Target, BetR domain protein from Negativicutes: MFNKHKFKASIIAAGMNMEDVANFLGLNTSTLYRKINGSSDFTRIEIKKIQDLLNLDMCKIGEIFFT

Starting nanobody binder, numbered sequentially along the chain: EVQLLESGGGEVQPGGSLRLSCAASGFTGVFDRMSWYRQAPGKQREWVSTIKSDGKAFYAESVKGRFTISRDNAKNTLYLQMSSLRAEDTAVYYCAALDKARVPYGSDSGYDSGYWGQGTLVTVKP

All structures and binding effects described here are computed predictions, not measurements.

## Variant 1: Phe58Ile, Ser109Tyr

Introduced into the starting binder, Phe58Ile and Ser109Tyr are a large setback for predicted binding. In the parent sequence, Phe58 of CDR2 rests against target Phe24, Asp52 and Leu53, while Ser109 of CDR3 has no stable contact. The variant cannot be placed reliably on the target. Losing an aromatic ring from a largely hydrophobic patch is a plausible cause, but the added bulk at 109 may also count.

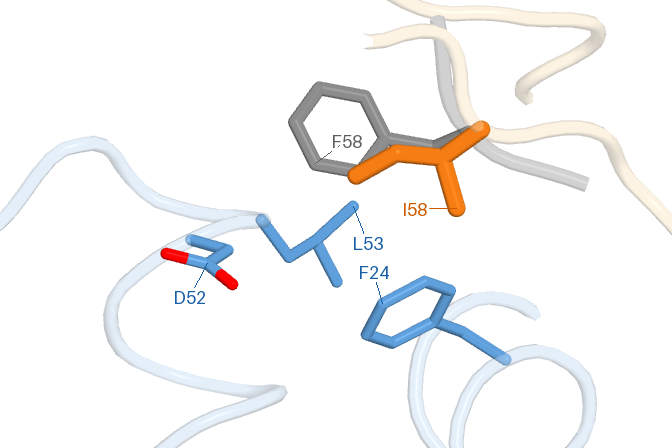
Phe58Ile, with the old side chain in gray, the new one in orange, and target Phe24, Asp52 and Leu53 in blue. The close-ups each come from a single predicted structure, whose polar contacts are dashed; the description keeps to bonds found in a majority of the models.

## Variant 2: Lys52Arg, Gly110Gln

Taken as a whole, the Lys52Arg, Gly110Gln variant is predicted to bind more tightly than the parent sequence. In CDR2, Arg52 keeps the lysine's hydrogen bond to the backbone of target Asp52, and lies against target Asn55 where the lysine hydrogen-bonds to it. In CDR3, position 110 trades a glancing contact with target Gly15 and Met16 for one with Ile12. These small differences do not clearly explain the gain. Both substitutions carry forward.

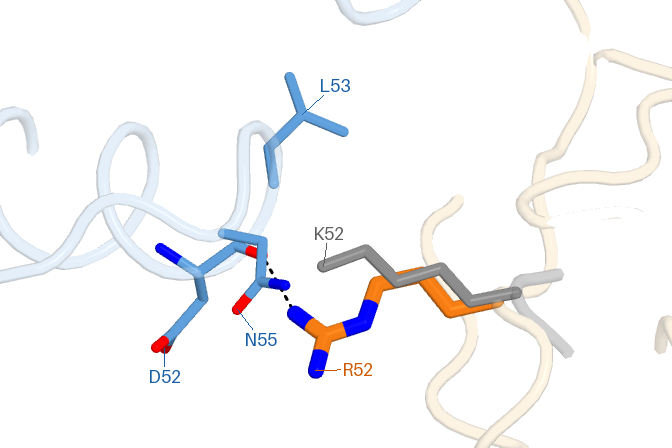
Lys52Arg beside target Asp52, Leu53 and Asn55.

## Variant 3: Phe58Lys, Tyr59Met

For Phe58Lys with Tyr59Met, the computed call is much worse. No dependable binding pose emerges. The binder's Tyr59 only grazes target Phe24 in the parent sequence, so suspicion falls mainly on position 58, where lysine would bring a charge up against the nonpolar target Phe24 and Leu53.

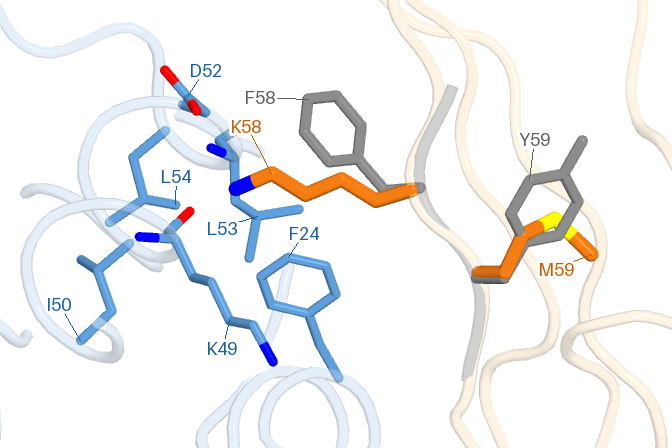
Phe58Lys and Tyr59Met laid onto the earlier pose, with target residues including Phe24, Asp52 and Leu53.

## Variant 4: Lys56Tyr, Phe58Asn

With Lys56Tyr and Phe58Asn, predicted binding weakens sharply. In CDR2, Tyr56 still lies against target Asp52, but a hydrogen bond replaces the lysine's salt bridge. The binder's Asn58 reaches target Phe24 and Leu53 but no longer Asp52. Nearby, binder Glu61 loses target Asn23 and Gly26, and binder Lys64 approaches the like-charged target Lys49. Both charge pairing and hydrophobic burial probably suffer.

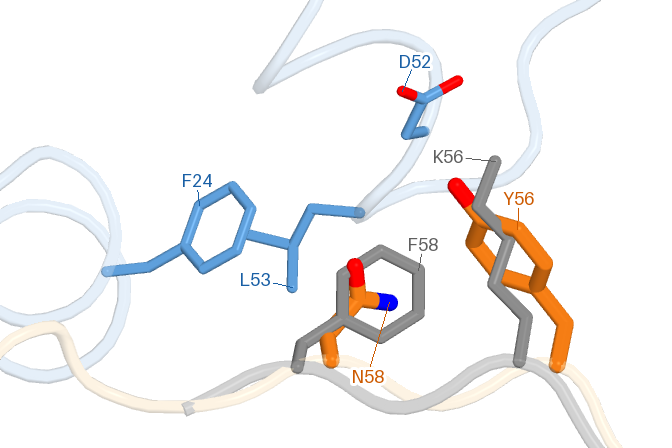
Phe58Asn and Lys56Tyr with target Phe24, Asp52 and Leu53.

## Variant 5: Phe58Val, Tyr111Trp

The pair Phe58Val and Tyr111Trp is strongly unfavorable for modelled binding. The variant's position on the target is uncertain, so its contacts cannot be read. Valine may be too short to span the patch that binder Phe58 covers, and tryptophan may disturb the spot where Tyr111 of CDR3 meets target Ile12.

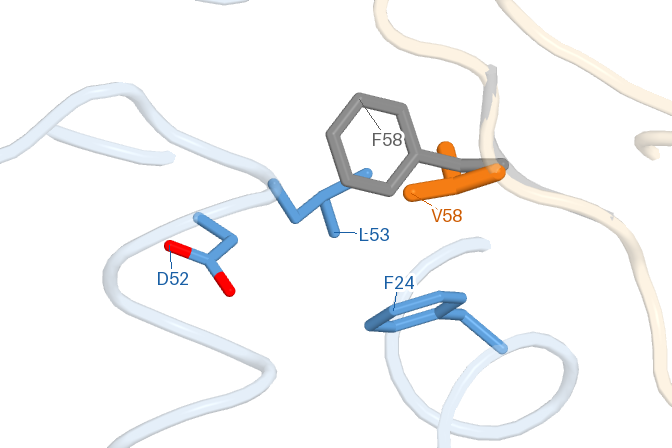
Phe58Val laid onto the earlier pose, with target Phe24, Asp52 and Leu53.

## Variant 6: Leu98Phe, Pro104Asn

Leu98Phe with Pro104Asn is flagged as up in predicted affinity. Both sit in CDR3. Packing at 98 moves from target Ala14 to Gly15, whose lack of a side chain may let a flat ring lie close. The binder's Asn104 brushes target Ile12, where proline has no lasting contact.

Elsewhere, binder Val103 settles against target Ile12, binder Tyr37 against target Asp20, and binder Asp108 forms a salt bridge with target Lys8. The gain may therefore reflect a better-seated loop as a whole. Both substitutions join the parent sequence.

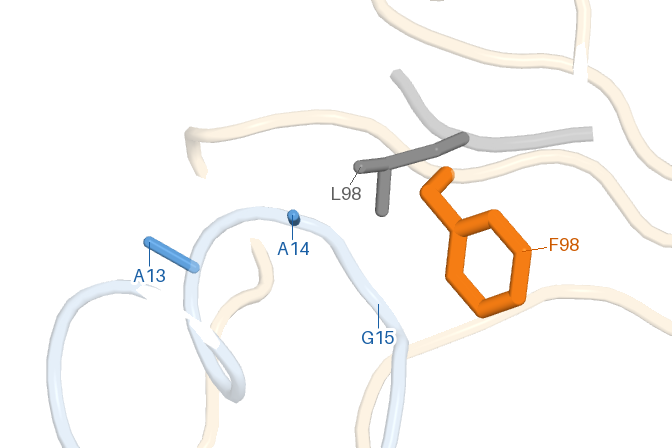
Leu98Phe beside target Ala13, Ala14 and Gly15.

## Variant 7: Tyr105Ala, Ser107Met

Introduced into CDR3, Tyr105Ala and Ser107Met are a major setback for predicted binding. The binder's Tyr105 covers Ala9, Ile12 and Ala13, a nonpolar face of a target helix, and its Ser107 skims target Ile12. Neither replacement holds a contact. The links from binder Asp108 to target Lys8 and from binder Gln110 to the target Gly15 backbone also go, suggesting that the ring helps seat the loop.

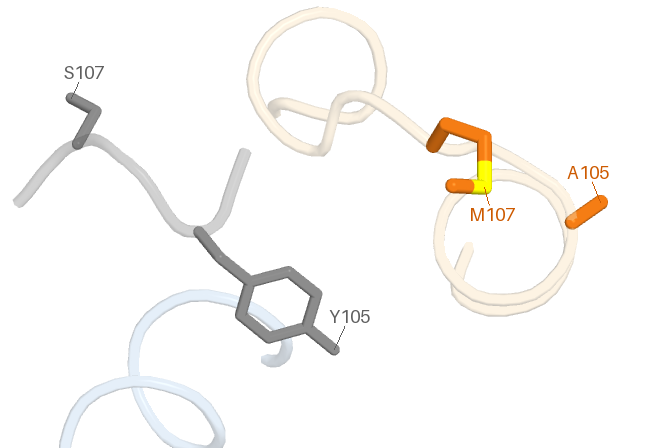
Tyr105Ala and Ser107Met, with the old binder laid onto the new pose and no target residue close enough to draw.

## Variant 8: Tyr59Phe, Tyr105Arg

Taken together, Tyr59Phe and Tyr105Arg are expected to give looser binding than the parent sequence. The binder's Phe59 grazes target Phe24 just as tyrosine does. Its Arg105, however, leaves the target's Ala9, Ile12 and Ala13 face, and binder Val103 comes off Ile12 too. A flexible, charged side chain seems a poor match for that nonpolar surface.

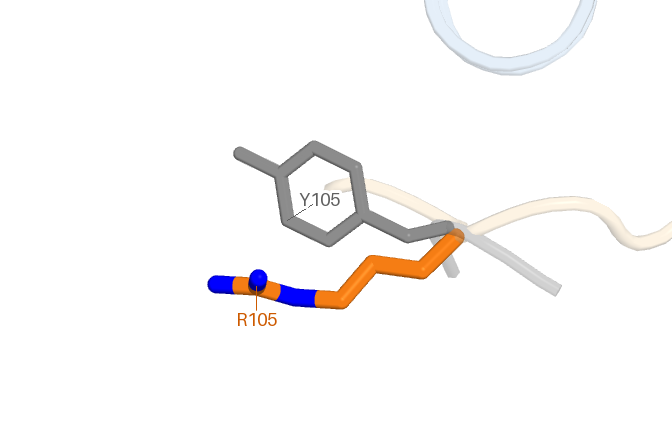
Tyr105Arg, with the old binder laid onto the new pose and no target residue within drawing range.

## Variant 9: Phe58Trp, Phe98Asn

For Phe58Trp with Phe98Asn, the predicted verdict is far worse. The variant finds no reliable pose. Tryptophan may be too large for the site on target Phe24, Asp52 and Leu53, while asparagine removes the ring lying over target Gly15. Either change could be responsible.

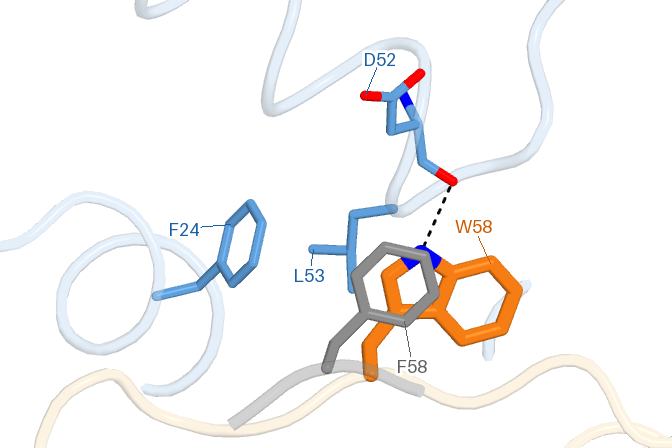
Phe58Trp with target Phe24, Asp52 and Leu53.

## Variant 10: Tyr105Phe, Gln110Ser

With Tyr105Phe and Gln110Ser, modelled binding weakens. The binder's Phe105 keeps target Ala9 and Ala13 but loses Ile12. In the current parent sequence, Gln110 hydrogen-bonds to the target's Gly15 backbone, Asn17 and Asp20; serine instead bonds to the backbone of target Met16 and Asn17. Binder Tyr111 gains a hydrogen bond to target Asn17, and the salt bridge to target Lys8 disappears. This mixed exchange singles out no cause.

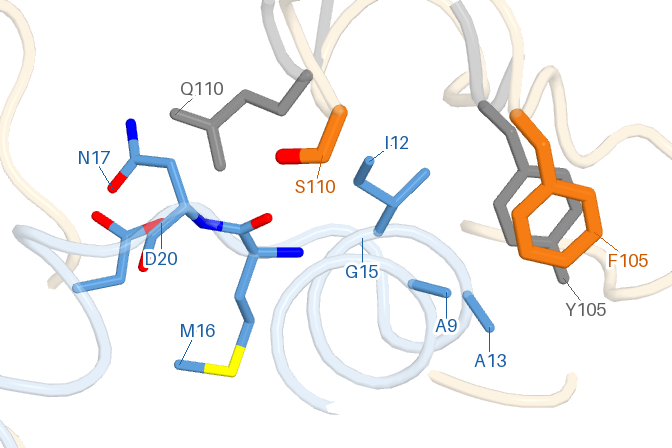
Gln110Ser and Tyr105Phe with target Ala9, Ile12, Ala13, Gly15, Met16, Asn17 and Asp20.

## Variant 11: Phe98Tyr, Val103Phe

Phe98Tyr combined with Val103Phe is unfavorable for predicted binding. Locally little is lost: binder Tyr98 stays on target Gly15 and adds a hydrogen bond to its backbone, and binder Phe103 meets target Ile12 and Ala13 as valine does. But binder Tyr105, Asp108 and Gln110 lose their links to target Ala13, Lys8 and Gly15, respectively. The larger side chains may be crowding their CDR3 neighbors.

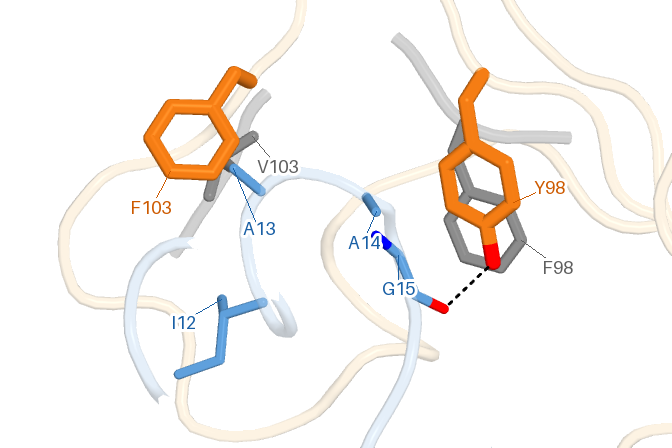
Val103Phe and Phe98Tyr with target Ile12, Ala13, Ala14 and Gly15.

## Variant 12: Phe98Thr, Asp108Trp

Placed in this binder, Phe98Thr and Asp108Trp set computed binding back a long way. The binder's Thr98 only skims target Ala13, Ala14 and Gly15. Its Trp108 exchanges the salt bridge with target Lys8 for packing against target Lys6, Ala9, Ser10, Lys60 and Ile64. The pose shifts, separating binder Tyr105 from target Ala13 and breaking the bonds from binder Gln110 to target Gly15 and Asn17. The new patch apparently fails to repay these losses.

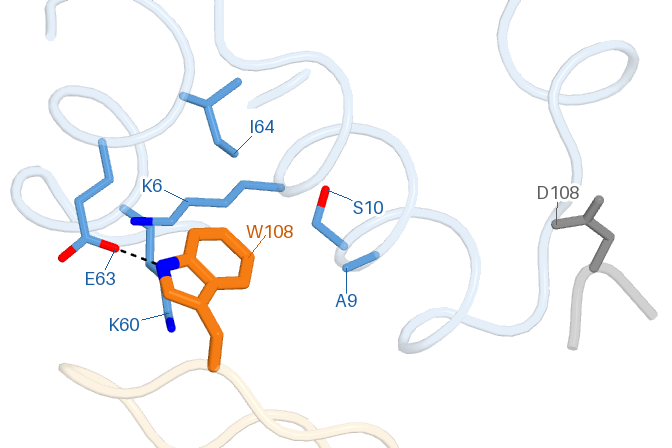
Asp108Trp with target Lys6, Ala9, Ser10, Lys60, Glu63 and Ile64, the old binder laid onto the new pose.

## Variant 13: Arg52Ala, Phe98Asp

As a whole, the Arg52Ala, Phe98Asp variant is predicted to bind far less tightly than the parent sequence. Alanine cannot make the hydrogen bonds that binder Arg52 now forms with target Asn55 and the backbone of target Asp52. Aspartate puts a charge in place of the ring over target Gly15. Neither new residue holds the target and the binder adopts a different pose, plausibly because separate anchors go at once.

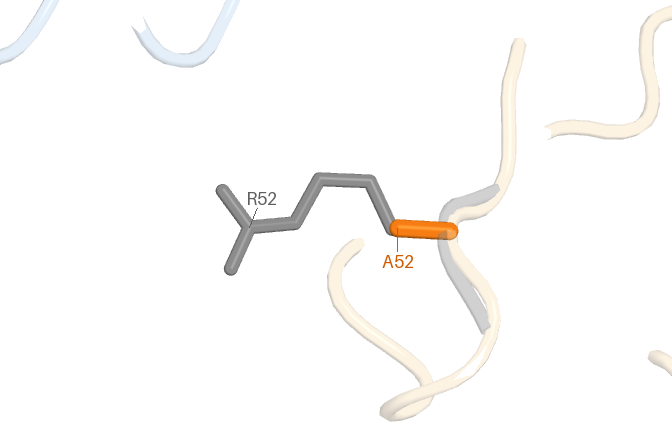
Arg52Ala, with the old binder laid onto the new pose and no target residue near enough to show.

## Variant 14: Arg33Lys, Phe98Trp

On Arg33Lys with Phe98Trp, the modelled call is much worse. Arg33 of CDR1 lies against target Ala14 and hydrogen-bonds to the backbone of target Leu53. Lysine turns instead to target Met16, Asn17 and Asp20, forming a salt bridge with the last, while binder Trp98 spreads over target Gly15 through Asn17. The pose shifts, with binder Trp47 losing target Met16 and binder Arg52 losing target Asn55. Preserving charge and aromaticity seems insufficient when the shapes change.

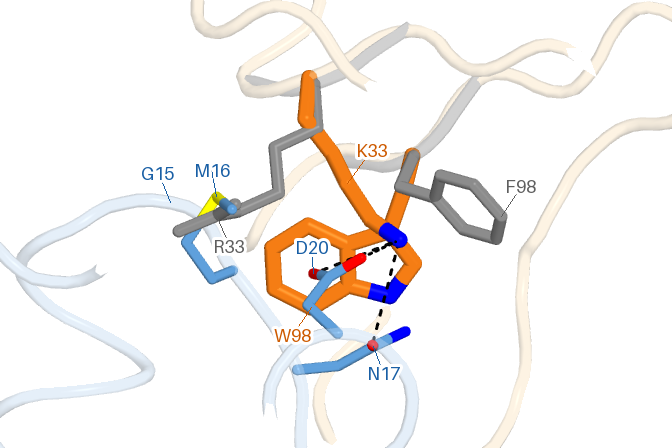
Arg33Lys and Phe98Trp with target Gly15, Met16, Asn17 and Asp20, the old binder laid onto the new pose.

## Variant 15: Asp108Lys, Gln110Leu

With Asp108Lys and Gln110Leu, expected binding declines. Reversing the charge at binder 108 removes the salt bridge to target Lys8 and leaves no stable contact. The binder's Leu110 rests on target Met16 and Asn17, but its side chain cannot reproduce glutamine's hydrogen bonds. The lost polar pairings are the likely cost.

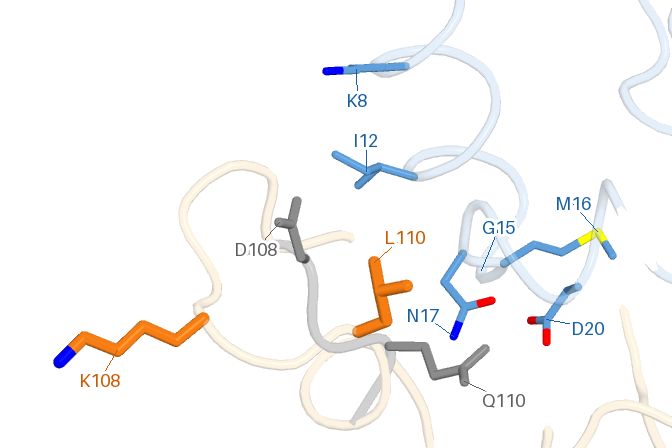
Gln110Leu and Asp108Lys with target Lys8, Ile12, Gly15, Met16, Asn17 and Asp20.

## Variant 16: Gln110Gly, Tyr111Arg

The pair Gln110Gly and Tyr111Arg is strongly favorable for predicted binding. Restoring the starting glycine at 110 trades glutamine's side-chain bonds for a backbone-to-backbone hydrogen bond with target Met16. The binder's Tyr111 has no stable contact in this parent sequence, whereas Arg111 pairs its backbone with that of target Gly15, lies along target Asn17 and forms a salt bridge with target Asp20.

Glycine probably lets CDR3 approach the target loop closely while arginine reaches the acidic side chain beyond it. The gain comes despite losing the salt bridge to target Lys8. Both substitutions carry forward.

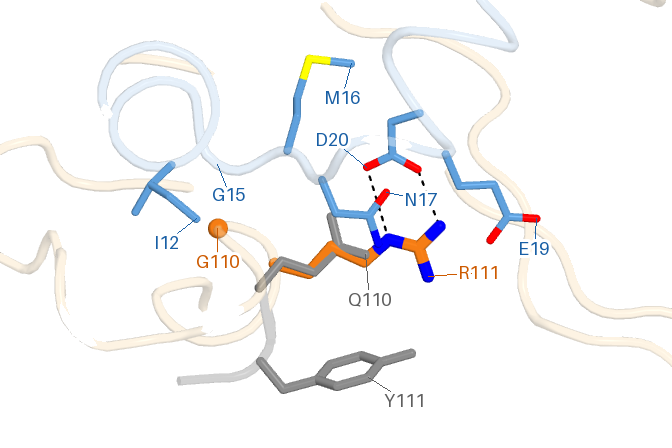
Gln110Gly and Tyr111Arg with target Ile12, Gly15, Met16, Asn17, Glu19 and Asp20.

## Variant 17: Ser107Gly, Gly110Lys

Ser107Gly with Gly110Lys is flagged as sharply down in predicted affinity. Binder position 107 gives up only a light touch on target Ile12. Position 110 loses its backbone bond to target Met16, and the neighboring binder Arg111 comes away from target Gly15 and Asn17. This fits the idea that a long side chain at 110 obstructs close backbone pairing, though extra flexibility at 107 may contribute.

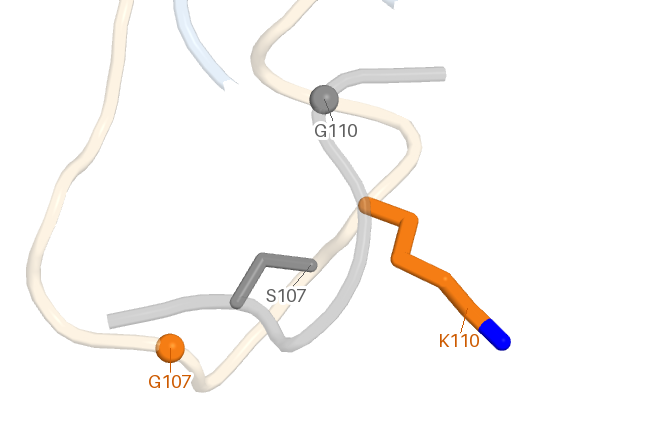
Gly110Lys and Ser107Gly, with the old binder laid onto the new pose and no target residue close enough to draw.

## Variant 18: Phe58Ile, Tyr59Met

Introduced into CDR2, Phe58Ile and Tyr59Met are a setback for modelled binding. The binder's Ile58 keeps target Phe24 and Leu53 but loses Asp52, and its Met59 grazes Phe24 as tyrosine does. Framework Trp47 also stops packing against target Asn23. Isoleucine appears to be only a partial substitute for the ring. Unlike in variant 1, the pose survives, perhaps because CDR3 is better anchored, although the accompanying substitution differs too.

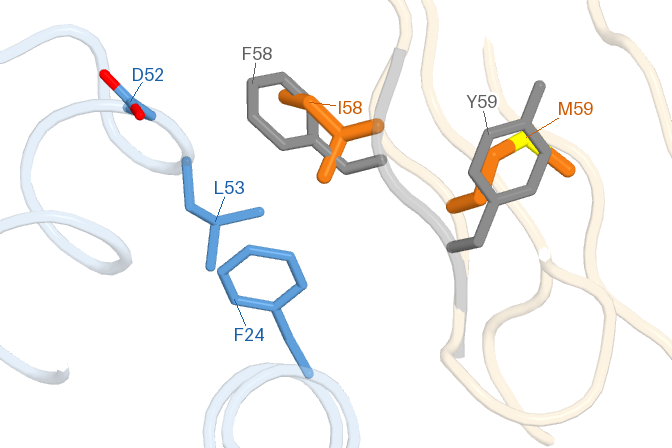
Phe58Ile and Tyr59Met with target Phe24, Asp52 and Leu53.

## Variant 19: Ser109Gly, Arg111Tyr

Taken together, Ser109Gly and Arg111Tyr are predicted to give much looser binding than the parent sequence. Binder position 109 is marginal to the interface either way. The binder's Tyr111 lies against target Met16, Asn17 and Asp20 and hydrogen-bonds to the latter two, but lacks arginine's salt bridge and backbone pairing. Framework Tyr37 and Trp47 lose packing against target Asp20 and Asn23, respectively. The positive charge probably matters, though the change at 109 prevents a clean attribution.

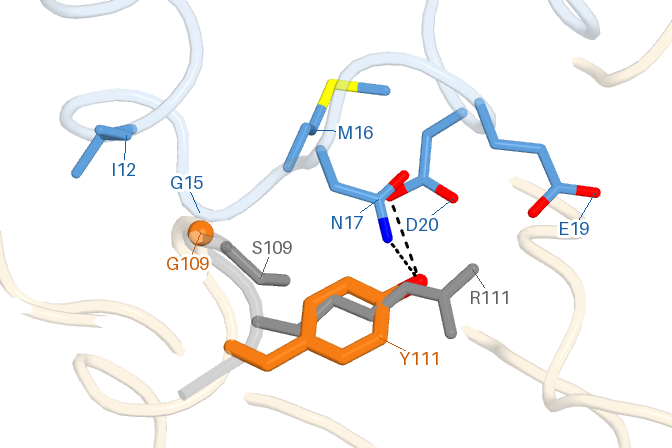
Arg111Tyr and Ser109Gly with target Ile12, Gly15, Met16, Asn17, Glu19 and Asp20.

## Overall ranking

Variant 16 ranks highest, with predicted binding far better than that of the starting nanobody. Its net substitutions are Lys52Arg, Leu98Phe, Pro104Asn and Tyr111Arg, and its interface is modelled with confidence.

Final sequence: EVQLLESGGGEVQPGGSLRLSCAASGFTGVFDRMSWYRQAPGKQREWVSTIRSDGKAFYAESVKGRFTISRDNAKNTLYLQMSSLRAEDTAVYYCAAFDKARVNYGSDSGRDSGYWGQGTLVTVKP

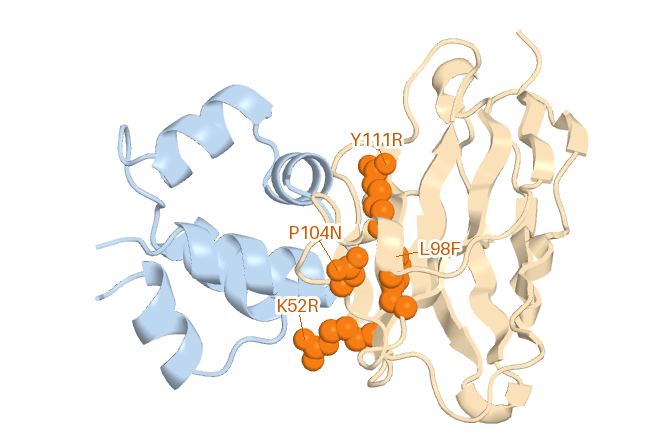
The whole final complex, with the target in pale blue, the binder in pale orange and side chains that differ from the start as orange spheres.

## What the target wants from a binder

Because every variant pairs substitutions, preferences at single positions are inferences. On the target's nonpolar surfaces, the predictions favor well-fitted rings: binder Phe58 at target Phe24 and Leu53, binder Phe98 over target Gly15, and binder Tyr105, alongside the compact Val103, on the target helix bearing Ala9, Ile12 and Ala13.

Around target Asp52, Leu53 and Asn55, they favor long, basic side chains, with binder Arg33 and Arg52 donating hydrogen bonds and Lys56 forming a salt bridge. Along target Gly15 to Asp20, they favor glycine at binder 110 for backbone pairing and arginine at 111 to meet the aspartate. Framework Tyr37 adds a hydrogen bond to target Asp20, and framework Trp47 covers target Met16, Asp20, Asn23 and Phe24. The salt bridge to target Lys8 appears dispensable.

The predictions weigh against replacing binder Phe58 or Phe98, even with larger aromatics, against removing the ring at 105 or the charge at 111, and against a long side chain at 110 next to Arg111. They also disfavor new contacts that come at the price of displacing these anchors.